# An antibody Fv against a bacterial superfamily II DNA helicase

The binder covers a largely helical surface of a bacterial superfamily II DNA helicase, bordered by a strand and the C-terminal tail of the chain shown. Tryptophans and other nonpolar side chains lie here alongside several arginines.

Target sequence: MSDGQVFVIDRVVTKPGSARRFVDSYLAEYAPGARERGMTLRDVLVSPPIWFDDEVNTITITWTLPSVQAWWEMTWQGRPDPGLGEWWSRISDLVVERSRSFAAAAHDVDDLCDV

Starting Fv: VH: EVQLVESGGGLVQPGGSLRLSCAASGFTSKYGIYNWVRQAPGKGLEWVGEIRILGPSYTTHYAESVKGRFTISRDDSKNSLYLQMNSLKTEDTAVYYCAREPLPSPFRISKESRESPWGQGTTVTVSS VL: DIVMTQTPLSLSVTPGQPASISCKSSQSLVDDWGEILFNWVLQKPGQSPQRLIYEASNRDSGVPDRFSGSGSGTDFTLKISRVEAEDVGVYYCMQYLAPSTFGQGTKLEIK

The two are predicted to dock like this:
Amino acid sequence: MSDGQVFVIDRVVTKPGSARRFVDSYLAEYAPGARERGMTLRDVLVSPPIWFDDEVNTITITWTLPSVQAWWEMTWQGRPDPGLGEWWSRISDLVVERSRSFAAAAHDVDDLCDV
Amino acid sequence: EVQLVESGGGLVQPGGSLRLSCAASGFTSKYGIYNWVRQAPGKGLEWVGEIRILGPSYTTHYAESVKGRFTISRDDSKNSLYLQMNSLKTEDTAVYYCAREPLPSPFRISKESRESPWGQGTTVTVSS
Amino acid sequence: DIVMTQTPLSLSVTPGQPASISCKSSQSLVDDWGEILFNWVLQKPGQSPQRLIYEASNRDSGVPDRFSGSGSGTDFTLKISRVEAEDVGVYYCMQYLAPSTFGQGTKLEIK
């Protein structure tokens, strides 16, 4: 029985002392648009679980979408928006490296659409 | 192998209508961006419009010069796309190409679905 | 709409010499996960256009390794290390992050 859910995972290594500012900006500035595009915020995790002043932190943010179709619709709303690329460019002053990955439950993988 | 073939071009008078077809083979048309692009004699490429196919849903967008006159549609049973051109003007005279751009996707994708073919073109002449 | 600006619009090159074409977009063409939604398209004389380079830097099948693409964000470059007679044609940059747009084209000629 496919539950169809897919996950969008942001992994962000912040510059020393920048983790709280990054998280605050992400939640205030990025997240509202992400919700409007159909993503549901699941977790924001800080590793190590201390706001360092002079060391890096890794931030892991997980979003869910109810289906691959919802992922395509989210993607098409976001790609034309010039503000998304510009936001990531502006926030890069706080970031050492970042990546976004996509996931599904292992039992759903065989049932995902072939494009 | 993976191909797009346009058809339906011809000579038509100003104010007339014409329907172009874009037949796909060697892959499905369920996901991807399909563009209609035209080229007037001696000129560069001009984007006409697109259909962005997202499985059962899709969106269309058109160049301002053709908006309200041209409509892109799909027929999955024939693996084909159409460009309906109404209220044609002499400025619409061109070779019309269809082209596919695959959508980048982290999900399973066949080799054929990653191809980005252009058709050979079909000529539309609007002349009184 | 995303504006694509190519320079130069015309280029005349002695065979064996390098060529470089620049394309600038009015906004970043990188999506949330780092994909670059930017291609180079070549139309040789008397032929249909064909994709040459996809996602800024990847050569399509059958494209010689003397072609290379680079860039991210808003600034993109196509280089030909040694121009050959068969490279003649019009080179277009294009984006598909938003509704597709093309640059004006760069006509490459020999000599």

All structures and binding outcomes here are computed predictions, with nothing measured in the lab. Numbering runs sequentially along each chain and follows no antibody scheme. Binder residues are marked VH or VL, and unmarked residues are the target's. Each design is built on and compared with the incumbent, the best design so far.

## VH S113I

VH Ser113, in CDR-H3, has no consistent contact with the target. The predicted annotation for S113I is affinity-neutral, and the starting design remains the incumbent. The variant cannot be placed reliably on the target, so what the isoleucine touches is unknown.

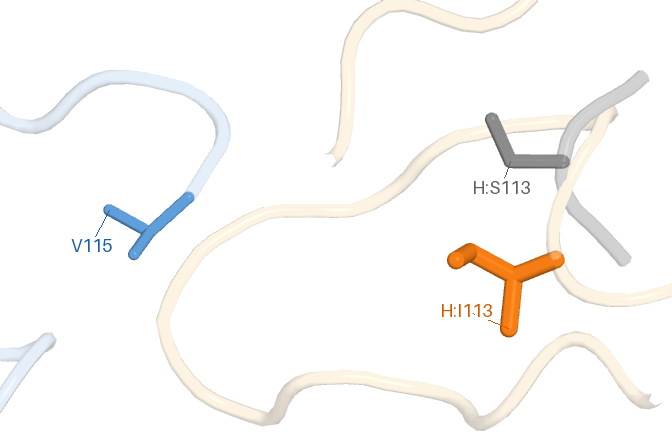
VH S113I is shown near target Val115, with the old side chain in gray, the new one in orange and the target in blue. Only one of the repeated predictions is pictured each time, with dashes for its possible hydrogen bonds; only those that persist from model to model count as bonds in the text.

## VH S110Y

VH Ser110, also in CDR-H3, grazes Asp114 and Val115 in the target's tail. The S110Y variant is predicted to bind the target worse and is dropped. A bulky ring may be hard to fit here, but the modelled pose is too uncertain to establish a cause.

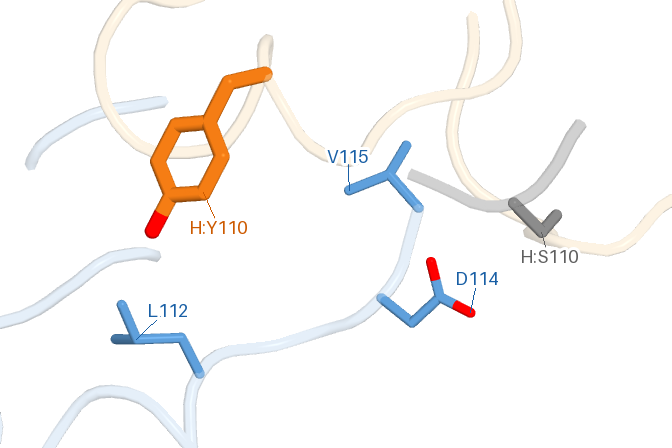
VH S110Y is laid onto the earlier design's pose, beside target Leu112, Asp114 and Val115.

## VH R108S

VH Arg108 of CDR-H3 makes only glancing contact with the same tail residues, Asp114 and Val115. Think of R108S as a neutral change for predicted binding; it is not carried forward.

The serine still brushes Asp114, and the arginine's charge seems to add little. Elsewhere, VH Ile33 loses its packing on Trp76, and VL Asp32 its hydrogen bonds to Tyr30 and Trp88. The contacts do not explain why these losses have no apparent cost.

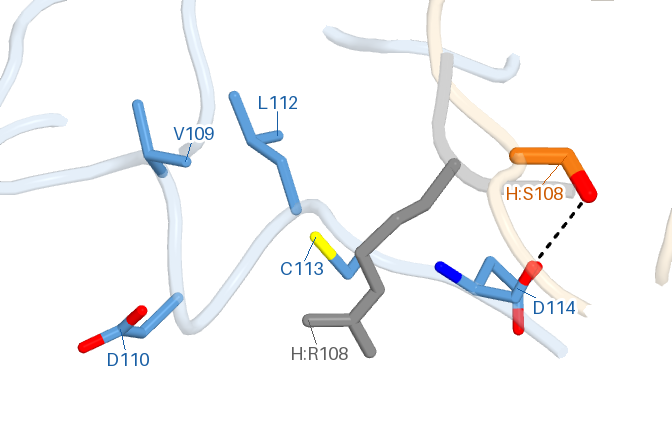
VH R108S is shown with target Val109, Asp110, Leu112, Cys113 and Asp114.

## VL W33N + A98N

VL Trp33, in CDR-L1, lies against target Trp71, Arg100 and Phe102, while VL Ala98, in CDR-L3, just reaches Pro80. Against the target, the W33N + A98N variant is predicted to perform far better than the incumbent, and it takes over.

VL Asn33 hydrogen-bonds to Thr75 and Arg100 while staying against Arg100 and Phe102, and VL Asn98 settles onto Pro80. VL Asp32 gains contact with Leu84, and VH Arg108 bonds to the backbone of Leu112. VH Pro56 and VH Ser57 let go of Gln69, and VH Ser105 leaves Trp72. Satisfying polar groups that the tryptophan did not bond to is a plausible source of the gain, but neither change is tested alone.

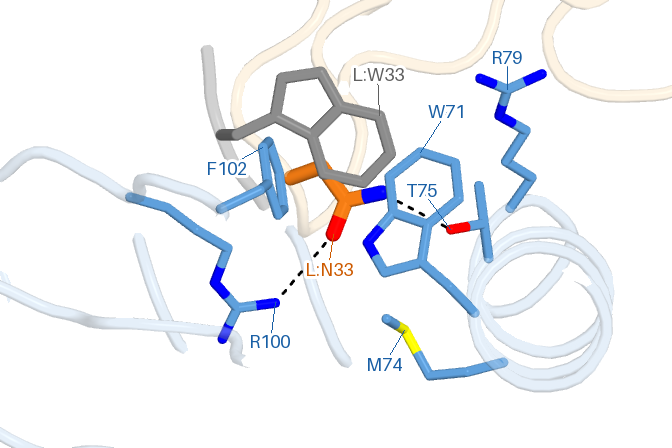
VL W33N is shown among target Trp71, Met74, Thr75, Arg79, Arg100 and Phe102.

## VH I33T

VH Ile33, in CDR-H1, rests on target Trp76. Assessed for binding to the target, the I33T variant is expected to bind more strongly than the incumbent, and the change is kept.

The smaller, more polar threonine hardly reaches Trp76, and the pose shifts. VH Tyr31 gains contact with Val68, but VH Arg52 comes near the like charge of Arg79. VH Pro106 leaves Trp71, VH Arg108 loses its bond to Leu112, and VL Asp31 loses its salt bridge to Arg79. The Fv may seat better overall, though these contacts do not clearly account for the gain.

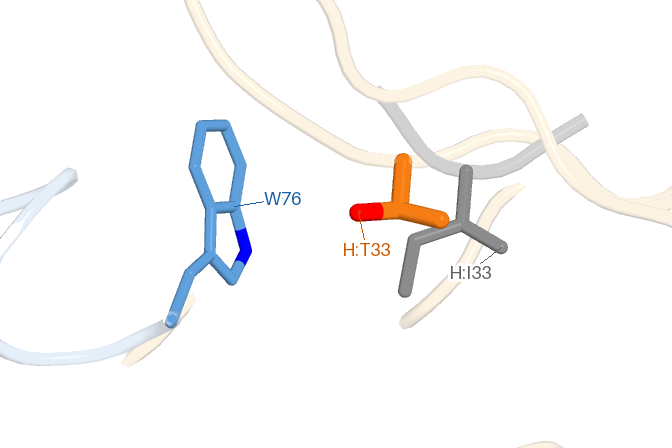
VH I33T is shown beside target Trp76.

## VL N33H

In the incumbent, VL Asn33 hydrogen-bonds to Thr75 and leans on Arg100. The predicted annotation for N33H is affinity-enhancing, making this design the new incumbent.

The histidine hydrogen-bonds to both Thr75 and Arg100 and fits against them, Trp71 and Met74. Next door, a backbone hydrogen bond of VL Asp32 moves from Arg100 to Arg98. Imidazole probably suits this mixed site because it combines asparagine's polar bonding with a flat ring more compact than tryptophan's.

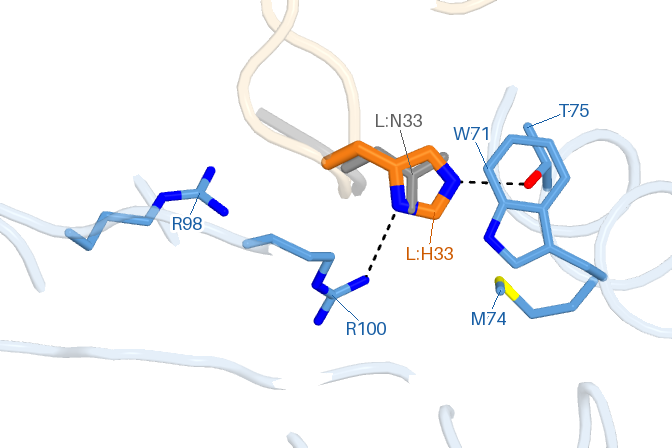
VL N33H is shown among target Trp71, Met74, Thr75, Arg98 and Arg100.

## VH S29I

VH Ser29, in CDR-H1, only skims target Val115. The S29I variant is predicted to bind the target about as well, so the incumbent stands. The isoleucine finds no lasting partner, which suggests a peripheral position. VH Leu54 gains contact with Trp72, while VH Tyr31 loses Val68 and Gln69.

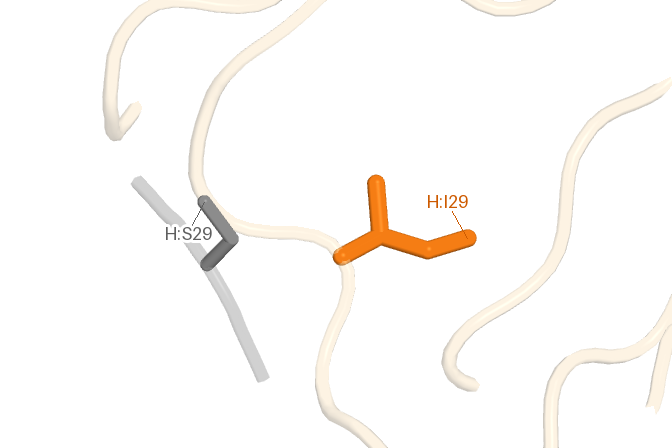
VH S29I is shown with the old binder laid onto the new pose and no target residue close enough to draw.

## VH F107W

VH Phe107, in CDR-H3, nestles among target Val68, Trp71, Trp72, Phe102 and Val115. Think of F107W as neutral for modelled binding; the phenylalanine stays.

The tryptophan keeps Val68, Trp71 and Trp72 but gives up Phe102 and Val115, and VL His33 picks up Phe102. This hydrophobic patch appears to accept either aromatic side chain without rewarding extra size.

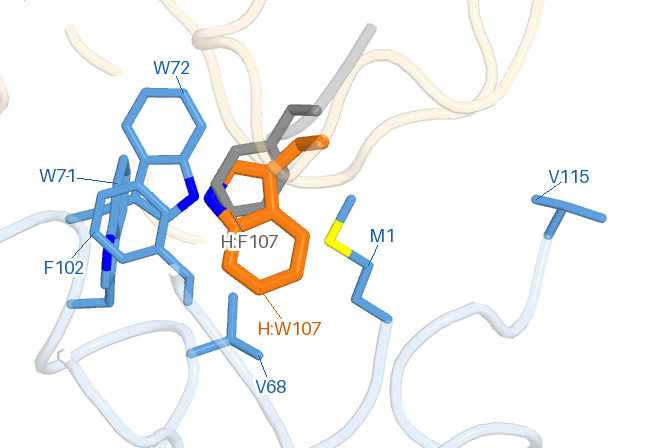
VH F107W is shown with target Val68, Trp71, Trp72, Phe102 and Val115.

## VH I109F

VH Ile109, further along CDR-H3, sits against Val115, the target's terminal residue. Against the target, the I109F variant is predicted to perform on par with the incumbent and is not adopted. The phenylalanine holds no stable contact, so packing against this possibly mobile chain end seems to be worth little.

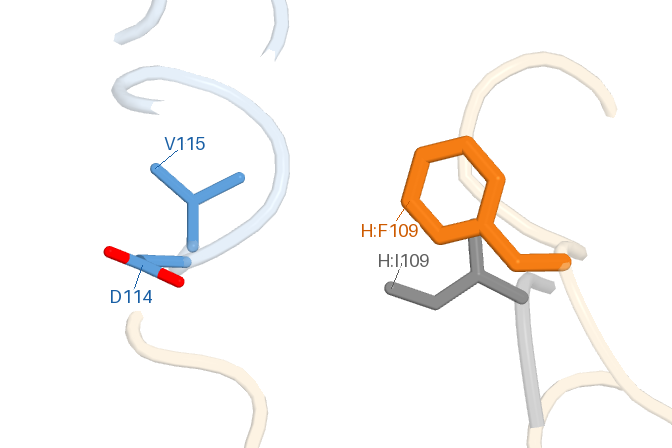
VH I109F is shown near target Asp114 and Val115.

## VL H33W + N98I

VL His33 contacts Trp71 and Met74 and hydrogen-bonds to Thr75 and Arg100, while VL Asn98 lies against Arg79 and Pro80. When binding to the target is computed, the H33W + N98I variant binds far less strongly than the incumbent, and both changes are discarded.

The restored tryptophan touches Trp71, Arg100, Ser101 and Phe102 but makes neither hydrogen bond. The isoleucine keeps only Pro80, and VH Leu103 comes off Trp72. As with W33N + A98N, the more polar pair is favored, which suggests that nonpolar bulk is a poor substitute here. Each position's share remains unresolved.

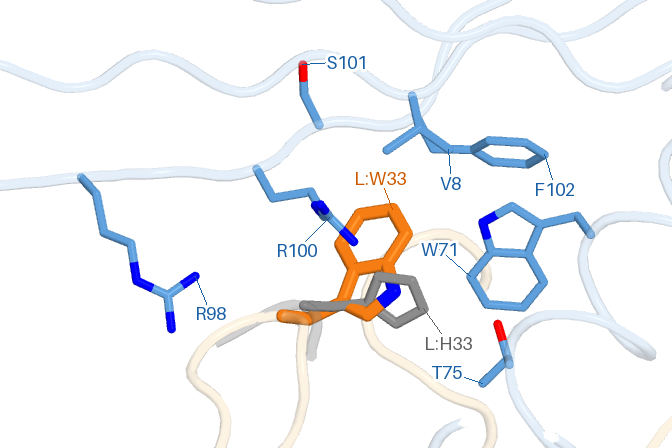
VL H33W is shown with target Trp71, Thr75, Arg98, Arg100, Ser101 and Phe102.

## VL D32F

VL Asp32, in CDR-L1, forms salt bridges with Arg37 and Arg100, hydrogen bonds with Tyr30 and Trp88, and a backbone hydrogen bond with Arg98. It also presses against Tyr30 and Leu84. The predicted annotation for D32F is strongly affinity-reducing, so the aspartate stays.

The phenylalanine lies against Met74, Thr75, Gly78, Arg79 and Leu84, with none of those polar bonds. VH Glu101 and VL Tyr96 lose their bonds to Arg79, and VH Phe107 leaves Phe102. New contacts, including a salt bridge from VL Asp31 to Arg79, do not compensate. The likely cause is the removal of a carboxylate from a site lined with positive charges and hydrogen-bond donors.

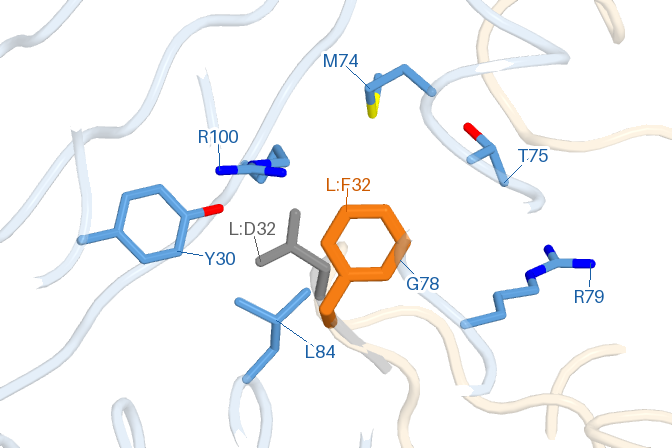
VL D32F is shown among target Tyr30, Met74, Thr75, Gly78, Arg79, Leu84 and Arg100.

## VL Q27I

VL Gln27, in CDR-L1, has a marginal contact with target Pro82. The Q27I variant is expected to bind the target about as well and is set aside. The isoleucine does not engage the target, probably because it lies at the rim. A salt bridge appears between VH Lys30 and Asp114 without evident benefit.

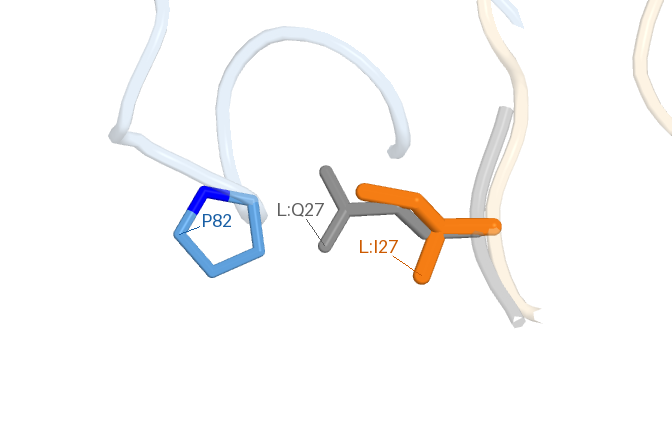
VL Q27I is shown near target Pro82.

## VH K30F

VH Lys30, in CDR-H1, lies against Cys113 in the target's tail. Think of K30F as a downgrade to predicted binding; the lysine is retained.

The phenylalanine makes no persistent contact. VH Tyr31 trades Val68 and Gln69 for Val115, and VH Glu101 loses its salt bridge to Arg79, although VH Leu54 gains Trp72 and VH Pro104 gains Trp76. The cost may come from this wider rearrangement as much as from the lysine's own lost contact.

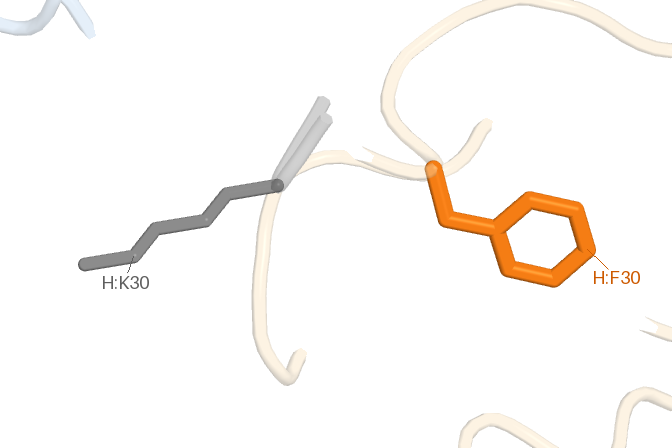
VH K30F is shown with the old binder laid onto the new pose and no target residue within drawing range.

## VH Y31N + VL D32E

VH Tyr31, in CDR-H1, covers Val68, Gln69 and Trp72, and VL Asp32 holds its polar network around Arg37 and Arg100. Against the target, the Y31N + D32E variant is predicted to perform worse than the incumbent and is not kept.

The pose shifts, and VH Asn31 touches only Val115. VL Glu32 preserves both salt bridges, the Tyr30 hydrogen bond and the Leu84 contact, but loses the bonds to Trp88 and Arg98. CDR-H3 repacks, and VH Glu101 parts from Arg79. The missing ring, the longer acid or both could be responsible.

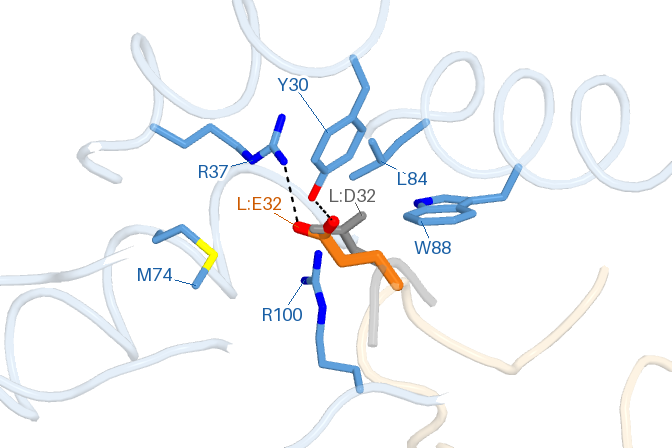
VL D32E is shown among target Tyr30, Arg37, Met74, Leu84, Trp88 and Arg100.

## VH I33T + VL W33H + VL A98N

The best design overall carries these three changes relative to the start. It is predicted to bind far better than the starting Fv, and its interface is modelled with confidence.

Final Fv: VH: EVQLVESGGGLVQPGGSLRLSCAASGFTSKYGTYNWVRQAPGKGLEWVGEIRILGPSYTTHYAESVKGRFTISRDDSKNSLYLQMNSLKTEDTAVYYCAREPLPSPFRISKESRESPWGQGTTVTVSS VL: DIVMTQTPLSLSVTPGQPASISCKSSQSLVDDHGEILFNWVLQKPGQSPQRLIYEASNRDSGVPDRFSGSGSGTDFTLKISRVEAEDVGVYYCMQYLNPSTFGQGTKLEIK

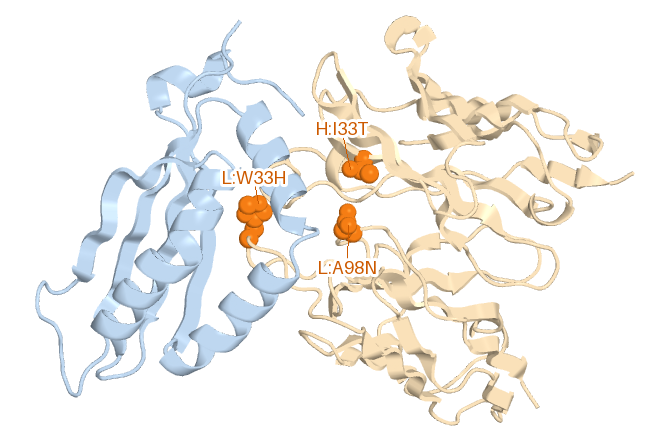
The whole final complex is shown with the target in pale blue, the binder in pale orange and the side chains that differ from the start as orange spheres.

## What this target wants from a binder

The predictions favor a polar anchor in CDR-L1. At VL 32 that means aspartate, facing target Arg37, Arg100, Tyr30 and Trp88. At VL 33 it means a compact side chain that both packs and hydrogen-bonds to Thr75 and Arg100, with histidine the best of those tried. Asparagine at VL 98, against Arg79 and Pro80, belongs to the favored combination, though its own contribution is untested.

On the hydrophobic patch around Val68, Trp71 and Trp72, either phenylalanine or tryptophan serves at VH 107. Threonine is preferred to isoleucine at VH 33, beside Trp76, and lysine to phenylalanine at VH 30. VH Tyr31 and the salt bridge from VH Glu101 to Arg79 look worth preserving, although neither is tested alone.

The predictions argue most strongly against replacing the polar VL contacts with hydrophobic bulk. They also give no reason to add such bulk at the rim, where it is neutral at VH 29, VH 109, VH 113 and VL 27 and unfavorable at VH 30 and VH 110.